# Designing a minibinder against a TlpA family reductase

A tryptophan just ahead of the cysteine pair in a WCGPC motif was the most distinctive residue of the chosen site. The target was a TlpA family protein disulfide reductase from Brumimicrobium, and the starting design was a helical minibinder of 66 residues.

Target sequence: MKNIVLLLVGFLPFLMFAQPKNGMRAIGFTLLNPEGEMVALDDYKGKVVLLDFWASWCGPCRKENPNIVEAYGKYKDSKFANGKGFVVLSVSLDRAEQPWKDAIVKDKLKWDGHVWDKSKEVTQKYNVRSIPHSFLIDGNGIIVAQGNALRGIGLHVEIEKMIK

Starting binder sequence: QSQRQLLLQEYRNRMHIPIPEGDNGEEEEQFERLYQLSEEIEQQQGHDDGQEAVEEFAQLLLQLQQ

Here is the predicted structure of the unmutated complex.
Amino acid sequence: MKNIVLLLVGFLPFLMFAQPKNGMRAIGFTLLNPEGEMVALDDYKGKVVLLDFWASWCGPCRKENPNIVEAYGKYKDSKFANGKGFVVLSVSLDRAEQPWKDAIVKDKLKWDGHVWDKSKEVTQKYNVRSIPHSFLIDGNGIIVAQGNALRGIGLHVEIEKMIK
Amino acid sequence: QSQRQLLLQEYRNRMHIPIPEGDNGEEEEQFERLYQLSEEIEQQQGHDDGQEAVEEFAQLLLQLQQ
């Protein structure tokens, strides 16, 4: 009896969230934007979404931001096989609000999709263990690319594959 | 000069930052310092007086990888 109970307890604490794989449906969530308004991933159904996990203190994230700005400007009004329009949903892991807001301005992240994962609950559900890490999601909510495939020119290459 | 560019390239293109597990923000401050140094080095490209920033950047990068 005690040995069976210990084994069950020992296995339960090690259940970890699996990172969503390409071909799987993106995990839904709702977080607050800088104005304190609720923003849900499902609000972007029908659009191609770049779901980007970052923080103001993350140098490599900041170095990637100009590339994301360029992609947003280039593709925001594009038509895709599985969607119309391209949006960015930036999920911040910052501990404090002001550095997050300051970095949005400084890096010229001029899109509406900014949310704060203060508790890191969404980050944990996506099993993101290091940043930058991003997911490219089609208009049906399916992940088509992620991680290093979306760094630098790879971001543009993956978006171009989706254009109708 | 070429060493400086290689360090910045590695930082930019290959570095992923493990999400800090501590609750006091100390690691985040060190990563912010690393970012500030990388910007300083890029702005001083071609100048000899950027050597101190390169040395501090290299030391901090090695420290954070341990």

Every structure and effect described here was computed, and none was confirmed by experiment.

In the starting model, the loop between the binder's first two helices laid I17 against target W57, C58 and P60, and I19 against a patch around target L93 and V128. Helix 2 brought more side chains to W57 and ran on toward target R62 and K63. Each candidate was made from, and compared with, the best design so far, called the working design.

## Helix 2 and the loop around the tryptophan

The first candidate, Y35F in helix 2, was expected to reduce affinity greatly. Binder Y35 had rested against target G59 and R62, and with phenylalanine there the binder could no longer be placed reliably. The swap kept the ring and removed only the hydroxyl, which suggested that a polar tip mattered beside the arginine.

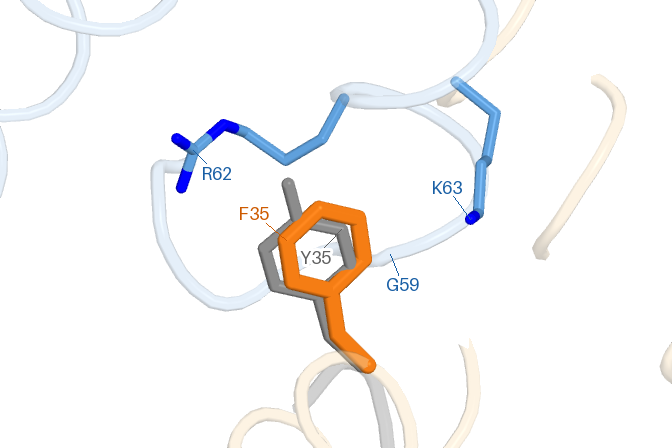
Y35F is laid onto the earlier pose beside target G59, R62 and K63, with the old side chain gray, the new one orange and the target's residues blue. In every panel, a dashed line is a polar contact in that particular model; a bond that most other predictions lack is treated as absent in the text.

Combining E28V with Y35D also brought a large predicted loss of affinity. Binder E28, in helix 2, had lain against target W57 and R95. Valine shortened its reach and removed its charge, while aspartate stripped position 35 of its ring. No dependable complex emerged to show which change mattered more.

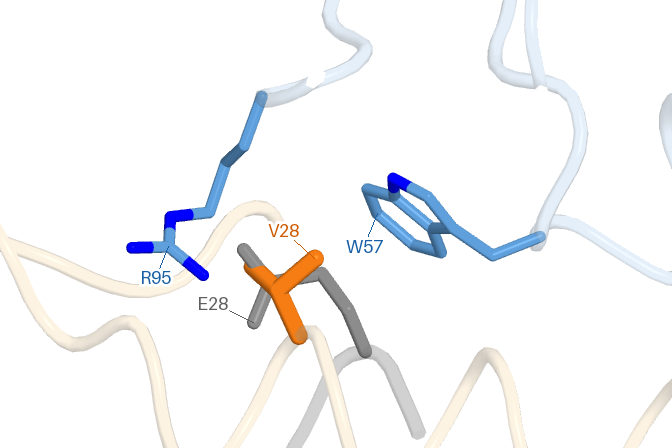
E28V is shown with target W57 and R95.

I17S and E28A together were expected to reduce affinity sharply, and the binding arrangement became uncertain. Besides covering target W57, C58 and P60, binder I17 had made a backbone hydrogen bond to the backbone of target I131. Serine could in principle keep that bond, but both new side chains were small and probably left much of the tryptophan uncovered.

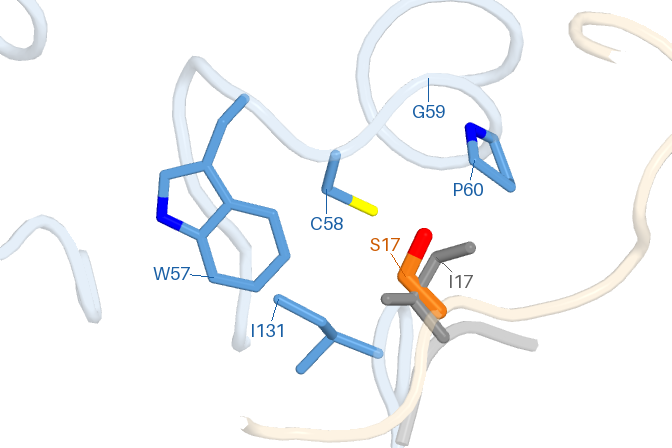
I17S is shown among target W57, C58, P60 and I131.

The next candidate carried Y35Q and E39Q, and its predicted affinity fell far below the working design's. Binder Q35 only grazed the surface where the ring had sat. One helical turn along, Q39 traded a salt bridge with target K63 for a hydrogen bond to target K106. Binder E42 also lost its bridge to K63, although E28 gained one with target K120. The new polar contacts apparently did not repay the losses.

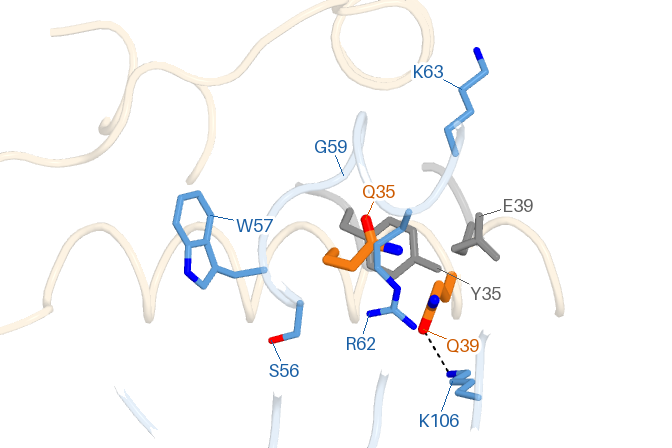
Y35Q and E39Q are shown with target W57, G59, R62, K63 and K106.

Two loop swaps, I17D and P20A, were expected to reduce affinity severely. Both original residues had touched target W57, and the candidate yielded no trustworthy pose. Burying a carboxylate against a nonpolar surface is costly, and replacing proline loosens a loop, so either swap could have been responsible.

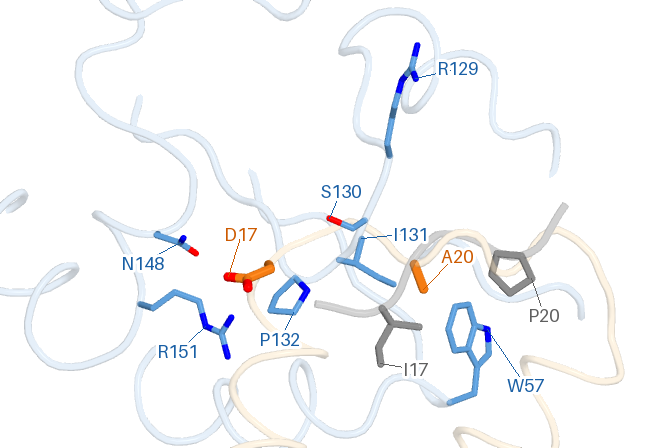
I17D and P20A are laid onto the earlier pose near target W57, R129, S130 and I131.

With M15P and E39Y, predicted affinity again dropped steeply. Binder M15, in the loop, had only brushed target P60, P132 and R151, whereas E39 had paired with target K63. Tyrosine removed that charge and proline restricted the backbone, but the modelled complex was too uncertain to separate their effects. The starting sequence remained the working design.

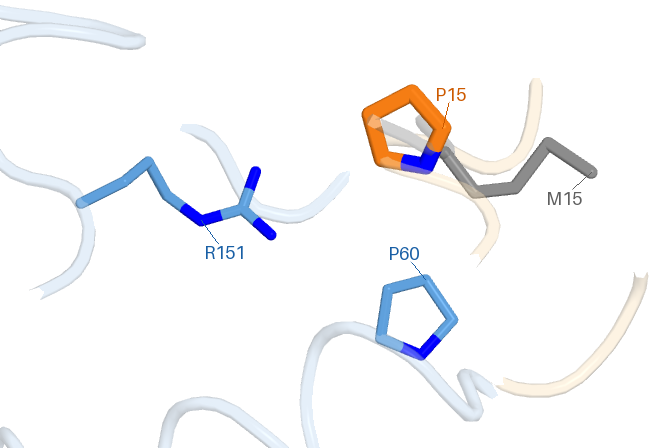
M15P is shown beside target P60 and R151.

E28Y with E42D, both in helix 2, was expected to enhance affinity, and this candidate became the working design. Binder Y28 kept the contacts with target W57 and R95 and added a hydrogen bond to target K120. Tyrosine plausibly suited this spot because it offered a broad ring for packing and a hydroxyl for the lysine. The shorter D42 made no lasting contact, and both it and binder E39 lost their salt bridges to target K63.

Elsewhere, binder E32 formed a salt bridge with target R95 as D23 lost its backbone hydrogen bond there. Binder Y11 gained a hydrogen bond to the backbone of target G59, and Y35 reached target W57. Neither swap was tested alone, so the gain belonged to the pair.

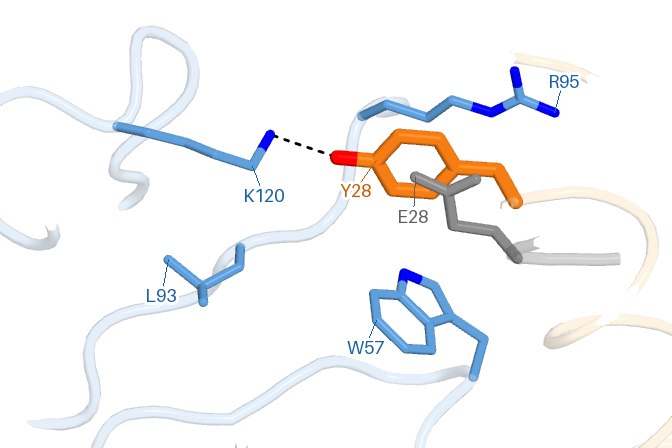
E28Y is shown with target W57, L93, R95 and K120.

## The end of helix 1 and the adjoining loop

R12W and N13Q, in helix 1, were expected to reduce affinity. Binder R12 had leaned on target K63, whereas W12 settled on target G59 and P60, where binder Y11 lost its packing and its hydrogen bond. Position 13, previously peripheral, now lay against target K63 and bonded through its backbone to target R151, while binder D42 gained a salt bridge with K63. The bulky tryptophan may have displaced a tyrosine that served this surface better.

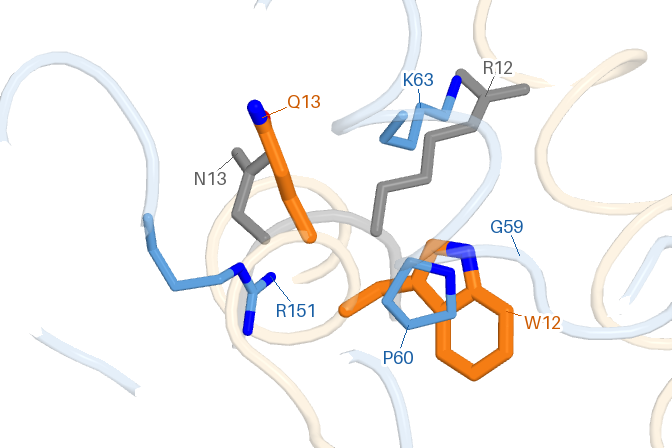
R12W and N13Q are shown with target G59, P60, K63 and R151.

A large reduction in affinity was expected from R14L with P20E. In the working design, binder R14 had only skimmed target R151, and P20 had lightly met target W57 and K120. Such faint contacts did not explain why the candidate lacked a reliable pose, although the proline may have helped to shape the loop.

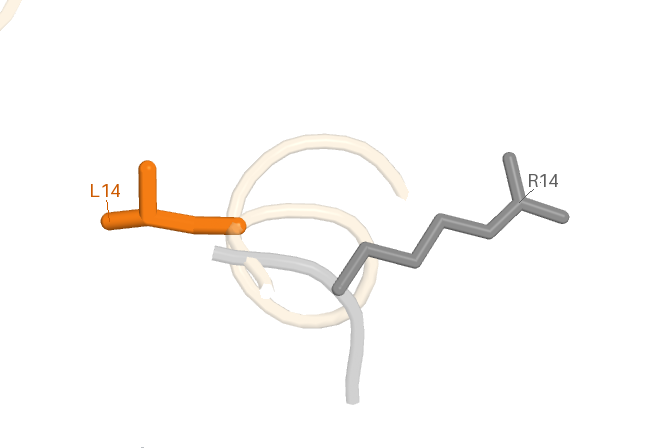
R14L is shown with no target residue close enough to be drawn.

On its own, M15P was expected to reduce affinity greatly. Where methionine had made only glancing contacts, P15 formed a backbone hydrogen bond to target R151. Binder N13 also bonded to target K63, and H16 met target I131. However, binder Y11, R12 and Y35 lost their packing on target P60, K63 and G59, respectively. A rigid residue at the loop's entrance seemed to disturb the seating of both helices.

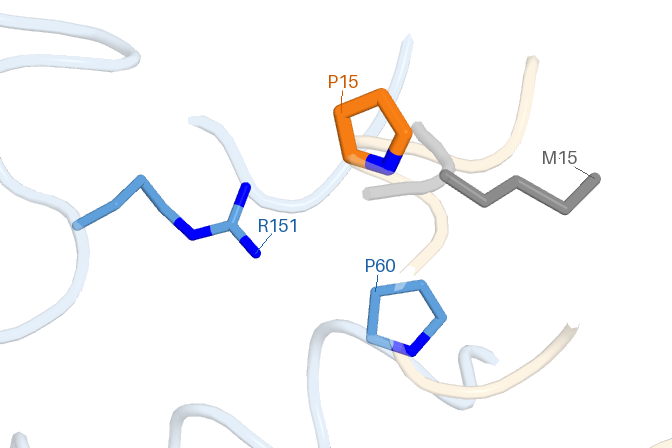
M15P is shown with target P60 and R151.

The candidate bearing N13S and Q65F fell far short of the working design in predicted affinity. Serine gave up the light contacts of binder N13 with target K63 and R151, and position 65, in helix 3, had no stable contact before or after. Binder Y11 and R12 lost their packing on target P60 and K63, while M15 bonded to target R151 and Y28 settled against target K120. These shifts did not clearly account for so large a loss.

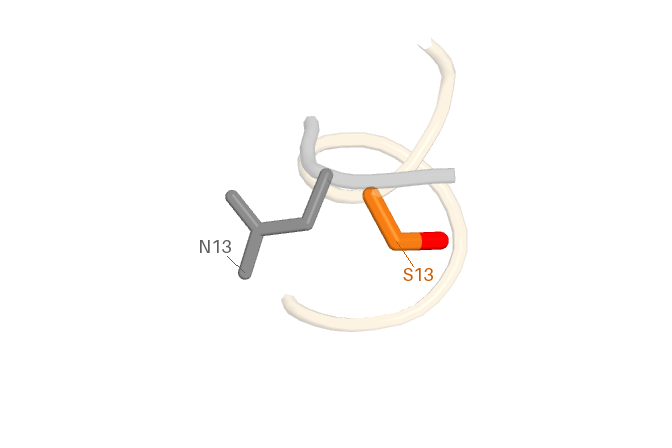
N13S is shown with the old binder laid onto the new pose and no target residue near enough to be drawn.

M15F together with Y28A was expected to reduce affinity markedly, and no credible pose was found. Alanine could supply neither the packing of binder Y28 on target W57 and R95 nor its hydrogen bond to target K120. That was a likely cost, though the added ring at the lightly engaged position 15 could also have contributed.

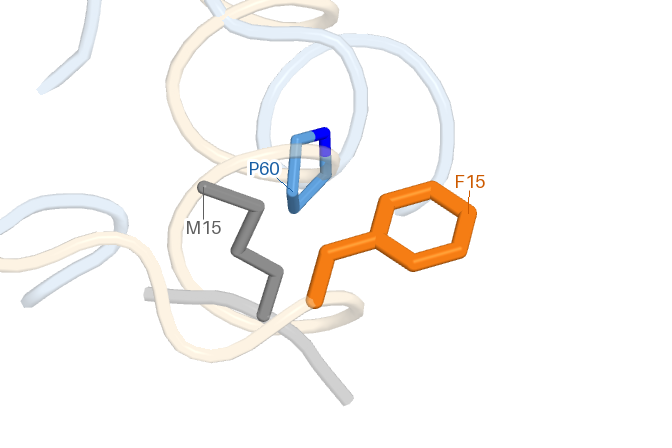
M15F is laid onto the earlier pose beside target P60.

## The loop along the target backbone

For P18N with I19T, the prediction was much weaker binding, with the binder's placement left in doubt. Binder P18 had hardly engaged target R129 and S130, but I19 had nestled among target L93, K120, V128, R129 and S130 and paired its backbone with that of R129. Threonine kept the branched shape but was smaller and more polar, probably a poor match for this patch. Losing the proline may also have relaxed the loop.

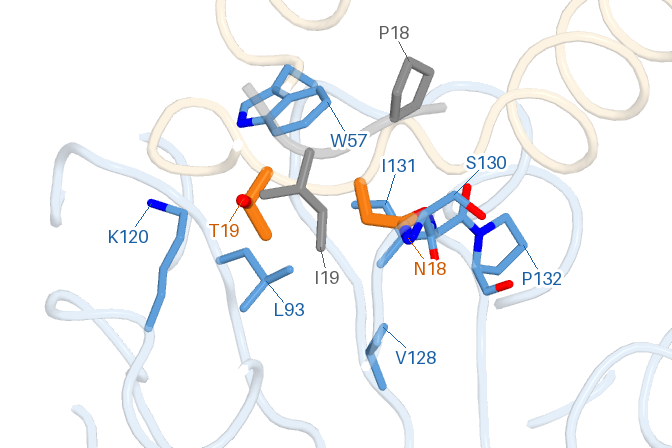
I19T and P18N are laid onto the earlier pose near target L93, K120, V128 and S130.

The single swap I17L was expected to enhance affinity and was carried forward. Like isoleucine, leucine covered target W57, C58 and P60 and kept the backbone bond to target I131. Neighbouring binder H16 gained packing on target I131 and P132, while Y35 lost its contact with target W57. Leucine branches one carbon farther from the backbone, which may have let the loop settle more closely with no loss of nonpolar bulk.

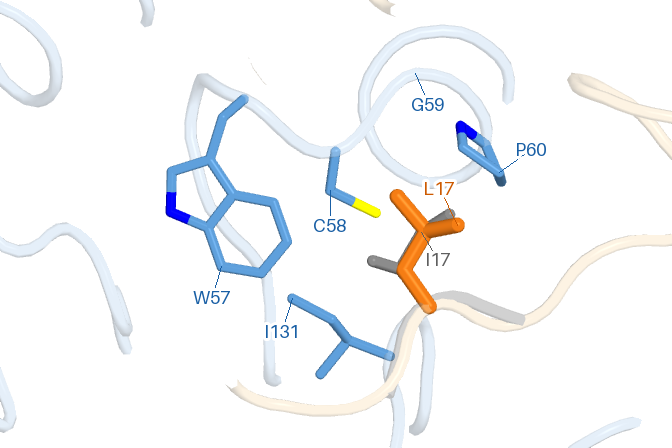
I17L is shown among target W57, C58, P60 and I131.

H16T and F31L were also expected to enhance affinity, and both entered the working design. Binder T16 gave up the histidine's hydrogen bond to target N148 for one to target S130, and lay against S130, I131 and P132. Its short, hydroxyl-bearing side chain seemed well matched to this close approach. In helix 2, L31 kept the phenylalanine's contact with target W57. Binder I19 added packing on target I131, and the backbones of M15 and P20 bonded to target R151 and K120, respectively. The share owed to each swap remained unknown.

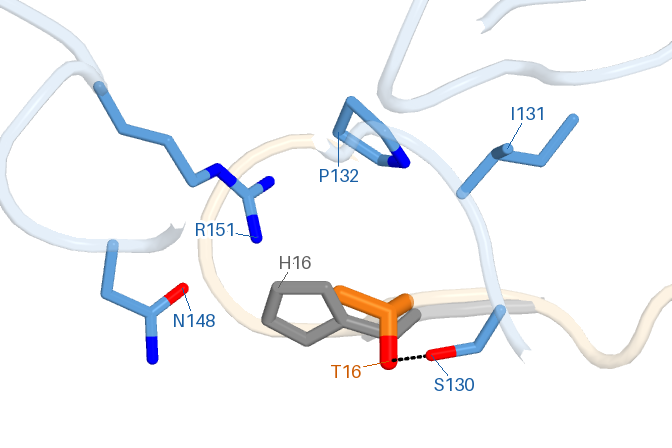
H16T is shown with target S130, I131, P132 and N148.

Pairing R14E with T16N was expected to reduce affinity steeply, and the complex could not be modelled with confidence. Asparagine, though polar, differs from threonine in reach and shape, and may have fitted poorly along target S130, I131 and P132. Glutamate at binder position 14 might have been attracted to nearby target R151, but no such benefit was evident.

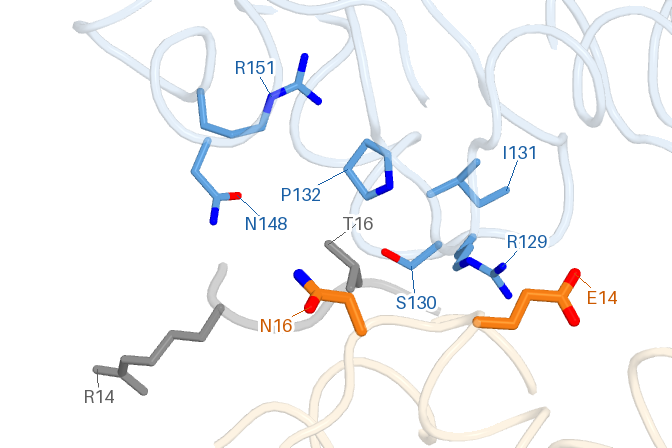
T16N and R14E are shown with target S130, I131, P132 and R151.

M15P with I19V gave a large fall in predicted affinity. Binder P15 retained the backbone bond to target R151. V19 kept its backbone pairing with target R129 and still met L93 and S130, but no longer reached K120, V128 or I131. Binder Y11 lost its hold on target G59 and P60, and E32 came near the like charge of target D94. New bonds from binder R12 to target K63 and from D23 to target R95 apparently could not compensate.

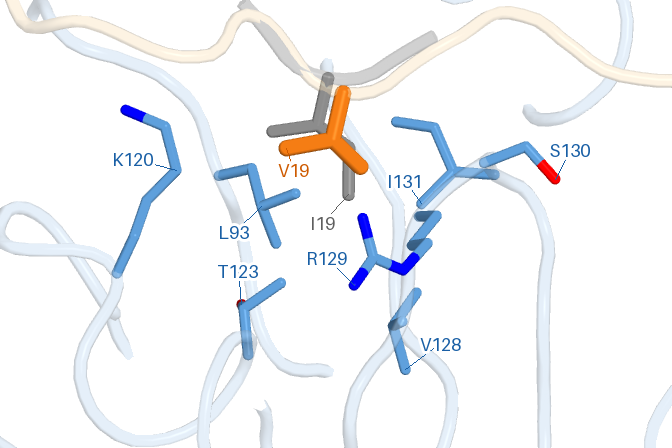
I19V is shown among target L93, K120, V128, R129 and I131.

Q3E with I19V was likewise expected to reduce affinity greatly, and it gave no dependable pose. Binder Q3, early in helix 1, had made no persistent contact with the target. The simplest inference was that valine, one carbon smaller than isoleucine, underfilled the patch around target V128, although an effect of the added charge could not be excluded.

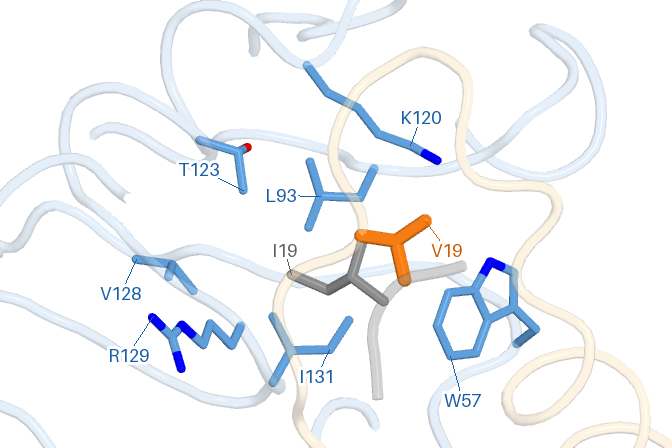
I19V is laid onto the earlier pose near target L93, K120, V128, R129 and I131.

## The whole interface

The best design carried H16T, I17L, E28Y, F31L and E42D. Its interface was modelled with confidence, and its predicted affinity was far above that of the start.

Final binder sequence: QSQRQLLLQEYRNRMTLPIPEGDNGEEYEQLERLYQLSEEIDQQQGHDDGQEAVEEFAQLLLQLQQ

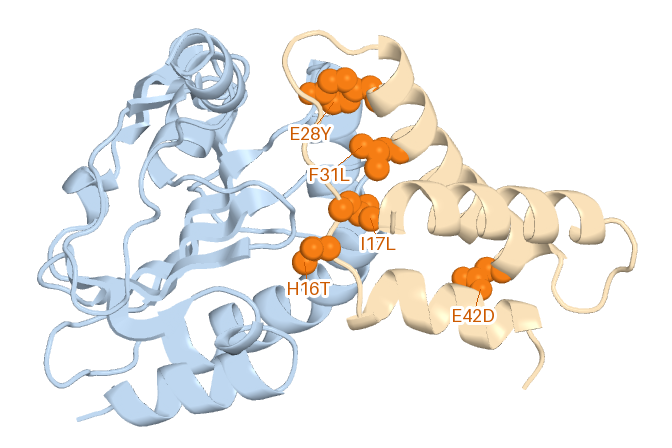
The whole final complex is shown with the target pale blue, the binder pale orange and the side chains that differ from the start as orange spheres.

The predictions favored a binder loop that paired its backbone with target I131 and R129 and presented nonpolar side chains at positions 17 and 19. Leucine was preferred at 17, over target W57, C58 and P60, and was the only improvement isolated by a single swap. Isoleucine was retained at 19, against target L93 and V128. Threonine at 16, which arrived together with L31, supplied a hydrogen bond to target S130.

Around this loop, the favored design enclosed target W57 with binder P20, Y28, L31, E32 and Y35, with E32 also pairing with target R95. Tyrosines suited the places where packing and hydrogen bonding were both available: in the final model, binder Y11 bonded to the backbone of target G59, Y28 to target K120 and Y35 to target R62. Salt bridges to target K63 appeared dispensable.

The predictions argued most directly against proline at binder position 15 and against removing even the hydroxyl of Y35. With less certainty, because the swaps came in pairs, they also disfavored small or polar residues at 17 and 19, small ones at 28, tryptophan at 12, asparagine at 16, and the loss of the loop prolines at 18 and 20.